Mutating an antibody Fv against a bacterial DUF4258 domain-containing protein

Target sequence, possibly a single domain of the protein: MPKAAVNASIPPAAGANAARYVTIIYTKHALEMLAQRKLKKELADECAKNPDKILPAREDKKIYLKNFGKNYLKLIISEEEKQLVVVTLYWLAKKRSEK

Starting antibody: VH: EVQLQESGPSLVKPSQTLSLTCSVTGDSVTSGRWSWIRKFPGNKLEYMGYISSRGRTYYHPSLKSRISITRDTSKNQYYLQLNSVTTEDTATYYCASREPWVWGAGTTVTVSS VL: DIVLTQSPATLSVTPGDSVSLSCRASQSVKSVLHWYQQKSHESPRLLIKYGNILASGIPSRFSGSGSGTDFTLSINSVETEDFGMYFCQQDLALILTFGGGTKLEIK

The site centres on target strand residues D52 to P56, with K62, helical R20 and acidic E79, E80 and E81 also involved. Antibody residues carry H: (heavy) or L: (light) and are numbered sequentially along each chain; target residues have no prefix. All structures and binding outcomes here are computed, not measured. Each variant is compared with the parent, the best design so far.

1. L:A93, in CDR-L3, has no consistent target contact. Is L:A93V expected to enhance or reduce affinity? Prediction: Neither. The valine only grazes G15, while the antibody repositions and L:L94 loses contact with R20. The added bulk apparently finds little to grip, and the parent stays.

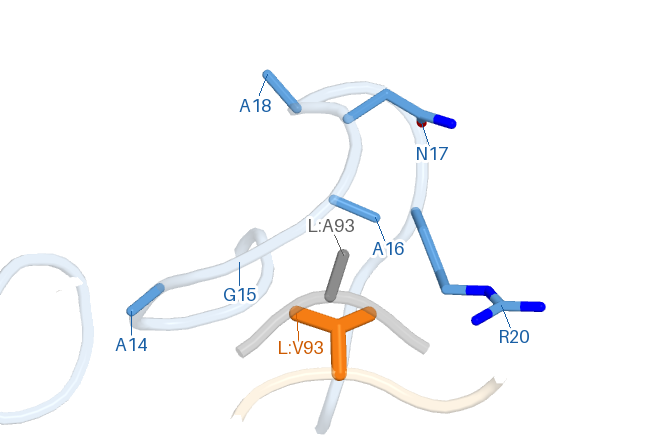
L:A93V near G15 and R20, with the old side chain gray, the new one orange and target residues blue. Only one of the repeated predictions is pictured each time, with dashes for its possible hydrogen bonds; a bond that most other predictions lack is treated as absent in the text.

2. L:Y50, in CDR-L2, lies against I54, L55, P56 and K62. How does L:Y50V alter predicted recognition of the target? Prediction: Recognition worsens greatly. The variant cannot be placed reliably on the target and is dropped. Valine is probably too short to cover the surface beneath the ring.

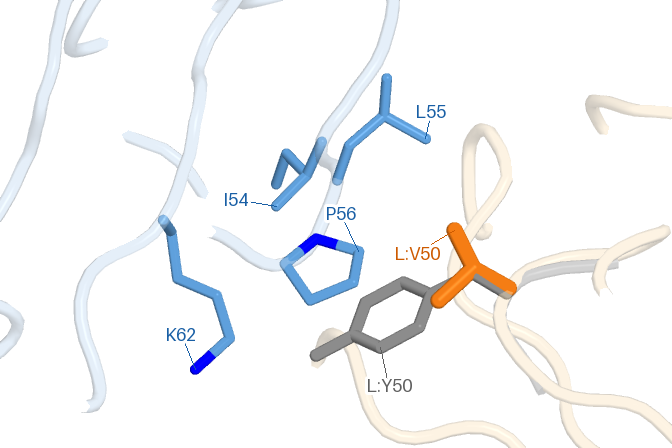
L:Y50V overlaid on the parent's pose, beside I54, L55, P56 and K62.

3. Leucine is next to replace the tyrosine covering I54 to P56 and K62. Does L:Y50L send modelled binding up, down or leave it flat? Prediction: Far down. Again no dependable binding arrangement emerges, so tyrosine stays. Leucine is longer than valine but lacks a flat face and a hydroxyl, suggesting that hydrophobicity alone is insufficient.

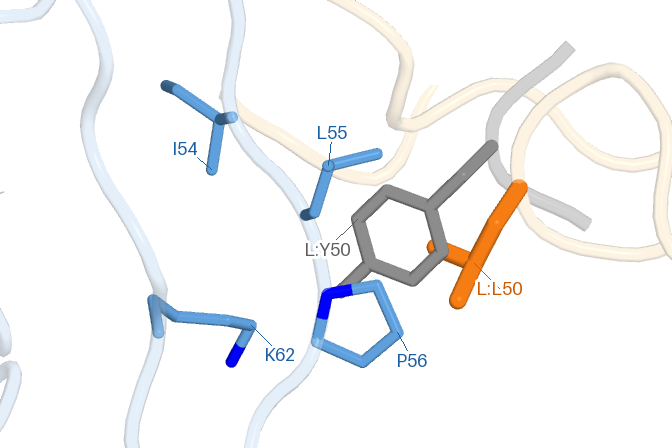
L:Y50L overlaid on the parent's pose, beside I54, L55, P56 and K62.

4. L:S31, in CDR-L1, rests against K53 and hydrogen-bonds to the I54 backbone. Would one anticipate L:S31N binding less well than the parent? Prediction: No, better binding is anticipated, and this becomes the parent. Asparagine keeps both contacts as the antibody settles differently. Its longer amide may meet the strand's backbone at a better angle, though the contacts alone do not explain the gain.

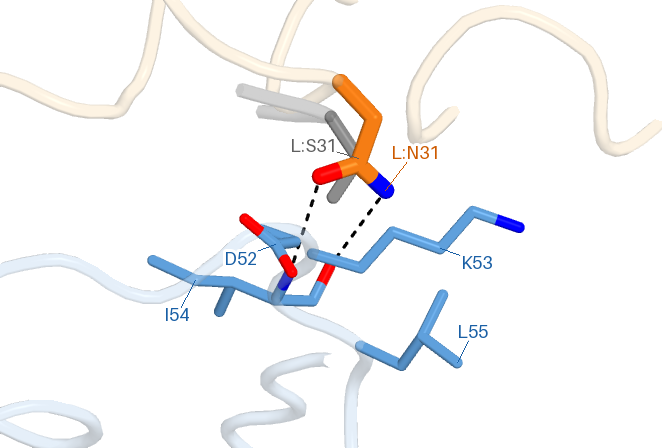
L:S31N beside target residues D52 to L55.

5. In this parent, H:R33 of CDR-H1 hydrogen-bonds to the E79 backbone. Is H:R33N expected to raise or lower affinity? Prediction: Neither. Asparagine makes no lasting target contact, but the antibody moves and H:R56 gains a salt bridge to E81. One polar link may compensate for the other. The parent is retained.

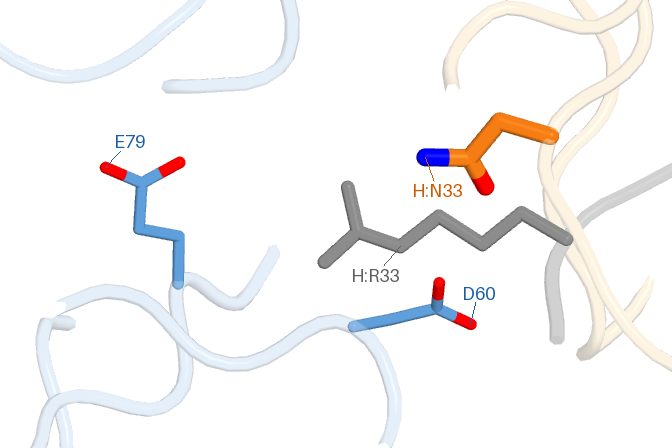
H:R33N with target D60 and E79.

6. H:G32, in CDR-H1, brushes D60, while L:N31 contacts K53 and bonds to the I54 backbone. How do H:G32A and L:N31V together alter predicted recognition? Prediction: It worsens greatly. No convincing complex is modelled, and neither mutation is kept. Valine's side chain cannot hydrogen-bond, and alanine restricts a backbone more than glycine does; either or both could be responsible.

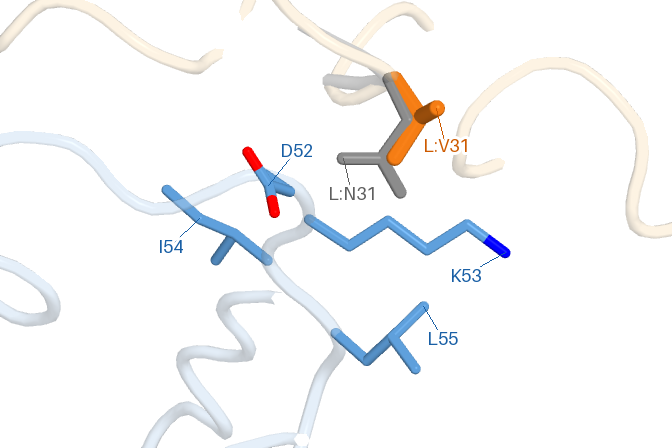
L:N31V overlaid on the parent's pose, beside D52 to L55.

7. H:R33 bonds to the backbone of E79, and L:N31 to that of I54 while touching K53. Up, down or flat: where does modelled binding go with H:R33K plus L:N31T? Prediction: Down, so the parent stands. In a rearranged complex, lysine scarcely reaches E79, while threonine preserves asparagine's contacts. The lost E79 bond or threonine's shorter, branched shape could be the cause.

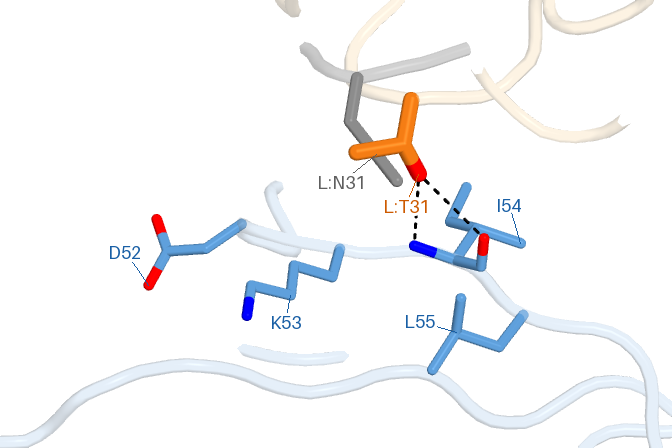
L:N31T beside target residues D52 to L55.

8. In CDR-L3, L:L92 lightly touches N17 and I54, and L:A93 now skims A16 and N17. Would one anticipate weaker binding from L:L92Y with L:A93V? Prediction: No, stronger binding is anticipated, and both carry forward. The antibody reorients, with L:Y92 lying against I54 and hydrogen-bonding through its backbone to R20; valine brushes A19 and R20. Since L:A93V alone made little difference earlier, the ring's coverage of I54 is a plausible explanation, but the tyrosine is not tested alone.

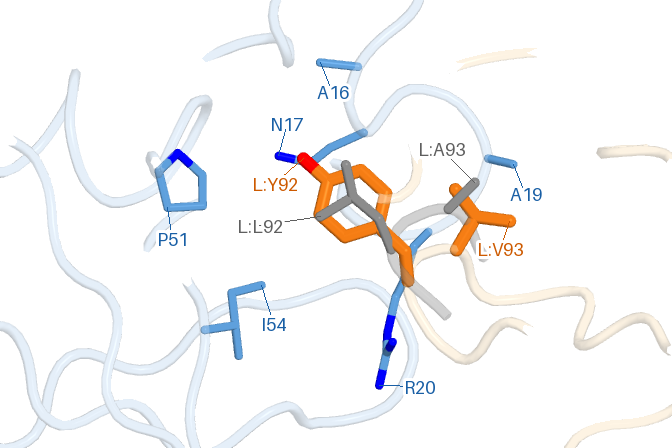
L:L92Y and L:A93V with target N17, A19, R20 and I54.

9. H:E99, in CDR-H3, makes only glancing contact with P56 and D60. Is H:E99D expected to be affinity-enhancing or affinity-reducing? Prediction: Enhancing, making this the new parent. Aspartate sits against P56 and forms a salt bridge with K62, which also gains a hydrogen bond from L:Y50. The shorter side chain seems to position its charge well enough to outweigh repulsion from nearby D60.

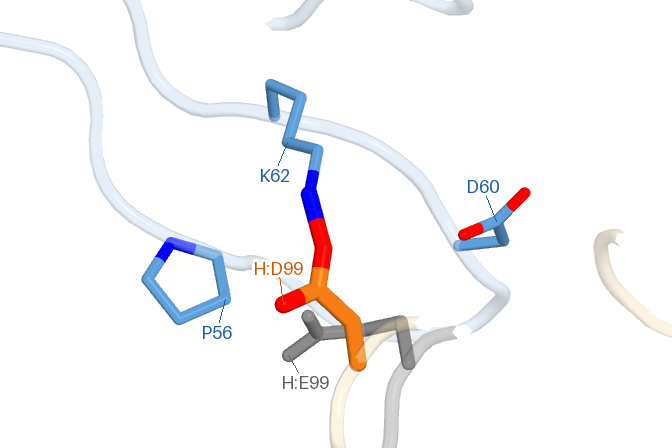
H:E99D with target P56, D60 and K62.

10. L:Y50 now covers I54, L55 and P56 and hydrogen-bonds to K62. What does L:Y50K do to predicted recognition? Prediction: Recognition deteriorates sharply. The variant has no trustworthy position on the target and is discarded. Like valine and leucine, lysine probably cannot replace the ring's broad face, and it would also bring positive charge near K62.

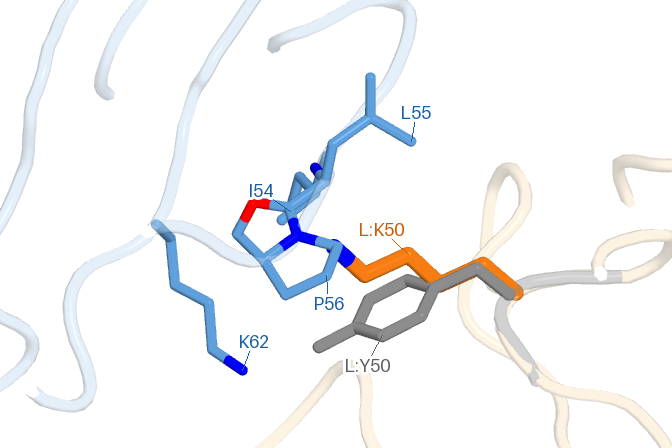
L:Y50K overlaid on the parent's pose, beside I54, L55, P56 and K62.

11. L:N31 still touches K53 and bonds to the I54 backbone. Does the reversion L:N31S move modelled binding up, down or not at all? Prediction: Down. Serine keeps the hydrogen bond but loses K53. Asparagine has now outperformed serine in different parents, suggesting that its fit along the strand matters beyond the bond itself. It stays.

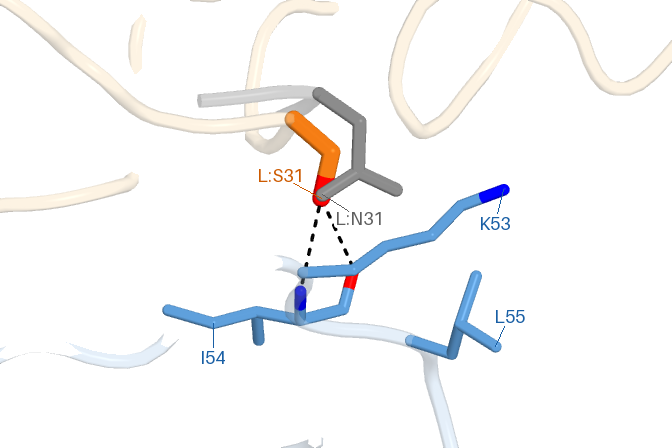
L:N31S beside target K53, I54 and L55.

12. H:R56, in CDR-H2, only just reaches E80. Would one anticipate H:R56Y binding less well than the parent? Prediction: No, comparable binding is anticipated. Tyrosine leans on E81, and H:R33 gains a hydrogen bond to Y21, without net benefit. This position appears not to need a positive charge, despite its acidic neighbours. The parent is unchanged.

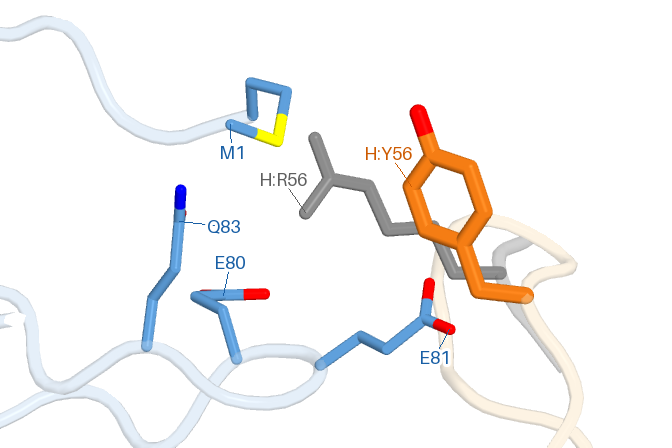
H:R56Y near target E80 and E81.

13. L:Y50 spans I54 to P56 and bonds to K62; L:Y92 contacts I54 and bonds through its backbone to R20. Is L:Y50F with L:Y92T expected to enhance or reduce affinity? Prediction: Reduce it greatly. The complex cannot be modelled with confidence, and both tyrosines stay. One mutation removes a hydroxyl and the other a ring beside I54, so this does not establish whether phenylalanine alone would serve at L:50.

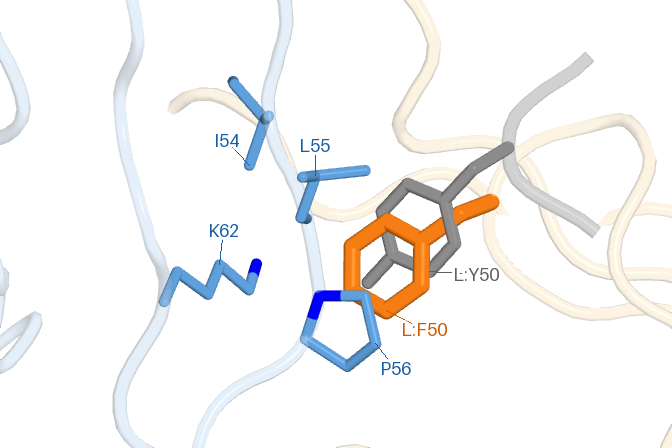
L:Y50F with target I54, L55, P56 and K62.

14. The heavy chain's H:Y50, in CDR-H2, has only slight contact with E81. How does H:Y50W alter predicted recognition? Prediction: It is essentially unchanged. Tryptophan presses against E81, H:R33 bonds to Y21, and L:L94 gains contact with R20 and a backbone-to-backbone hydrogen bond with A19. However, L:Y50 loses its bond to K62. The gains and loss may cancel, and the parent remains.

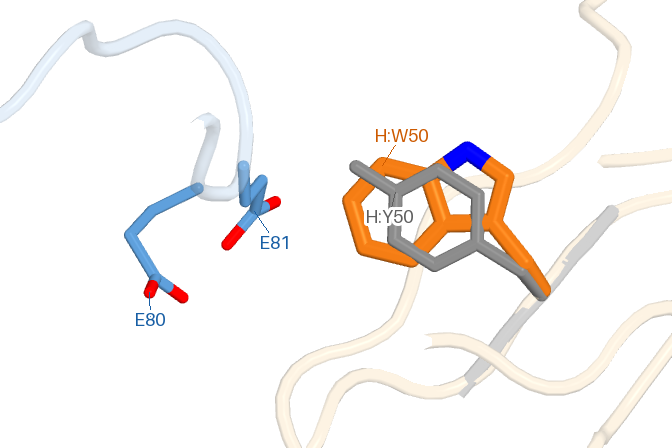
H:Y50W near E80 and E81, with the earlier antibody overlaid on the new pose.

15. H:R33 retains its bond to the E79 backbone. With H:R33K alone, is modelled binding up, down or flat? Prediction: Flat, so arginine stays. Lysine keeps that bond and adds a salt bridge to D60, but the H:R98 bridge to E79 and the L:Y50 bond to K62 disappear, apparently an even trade. This points toward L:N31T as the liability in variant 7, although the parent was different then.

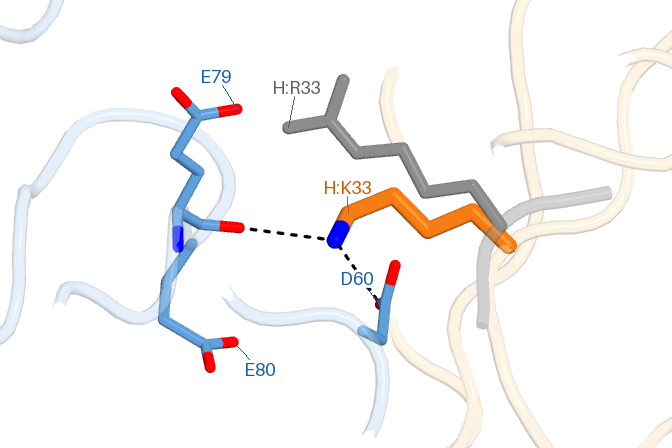
H:R33K with target D60, E79 and E80.

16. L:V93 now rests against R20. Would one anticipate weaker binding from L:V93I? Prediction: No, similar binding is anticipated. Isoleucine makes the same contact, and its extra carbon seems to add nothing useful. Valine is kept.

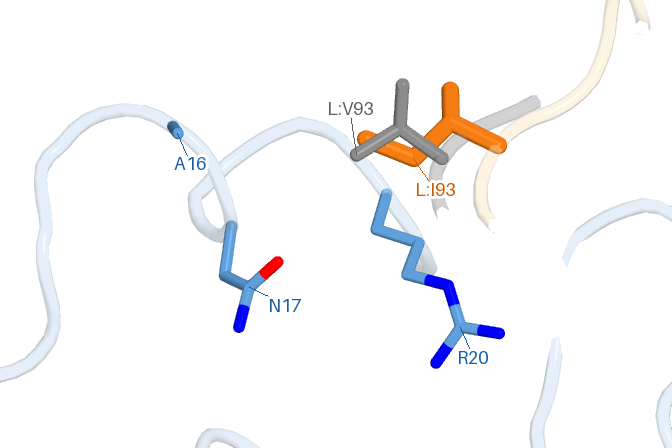
L:V93I near target A16, N17 and R20.

The best design overall is variant 9, carrying L:S31N, L:L92Y, L:A93V and H:E99D. It is predicted to bind far better than the starting antibody, with moderate confidence in the modelled interface.

Final antibody: VH: EVQLQESGPSLVKPSQTLSLTCSVTGDSVTSGRWSWIRKFPGNKLEYMGYISSRGRTYYHPSLKSRISITRDTSKNQYYLQLNSVTTEDTATYYCASRDPWVWGAGTTVTVSS VL: DIVLTQSPATLSVTPGDSVSLSCRASQSVKNVLHWYQQKSHESPRLLIKYGNILASGIPSRFSGSGSGTDFTLSINSVETEDFGMYFCQQDYVLILTFGGGTKLEIK

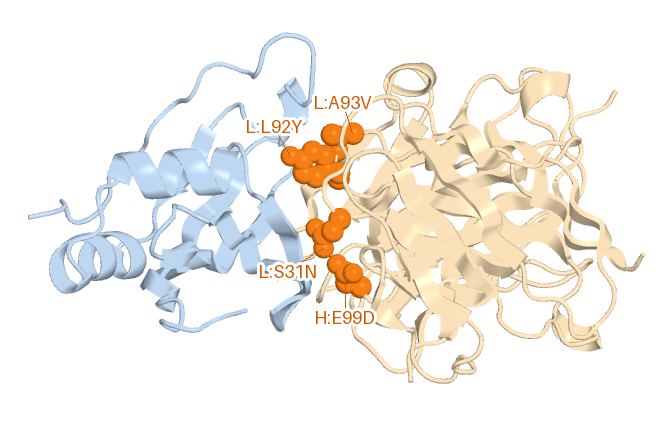
The whole final complex, with the target pale blue, the antibody pale orange and side chains that differ from the start as orange spheres.

The predictions favor a binder anchored on the I54 to P56 strand. Tyrosine at L:50 covers it, with L:V32 and L:Y92 also meeting I54. Asparagine is preferred at L:31 to touch K53 and hydrogen-bond to the strand's backbone, while L:K30 bonds to N50 and the P51 backbone. A short acidic side chain at H:99 pairs with K62, and H:R98 supplies positive charge for E79. Beside R20, valine or isoleucine serves at L:93.

The predictions argue against aliphatic or positively charged replacements at L:50 and serine at L:31; valine and threonine at L:31 are also suspect, though tried only alongside other mutations. H:33, H:50 and H:56, facing E79 to E81, tolerate the substitutions tried singly, but new contacts there bring no predicted gain.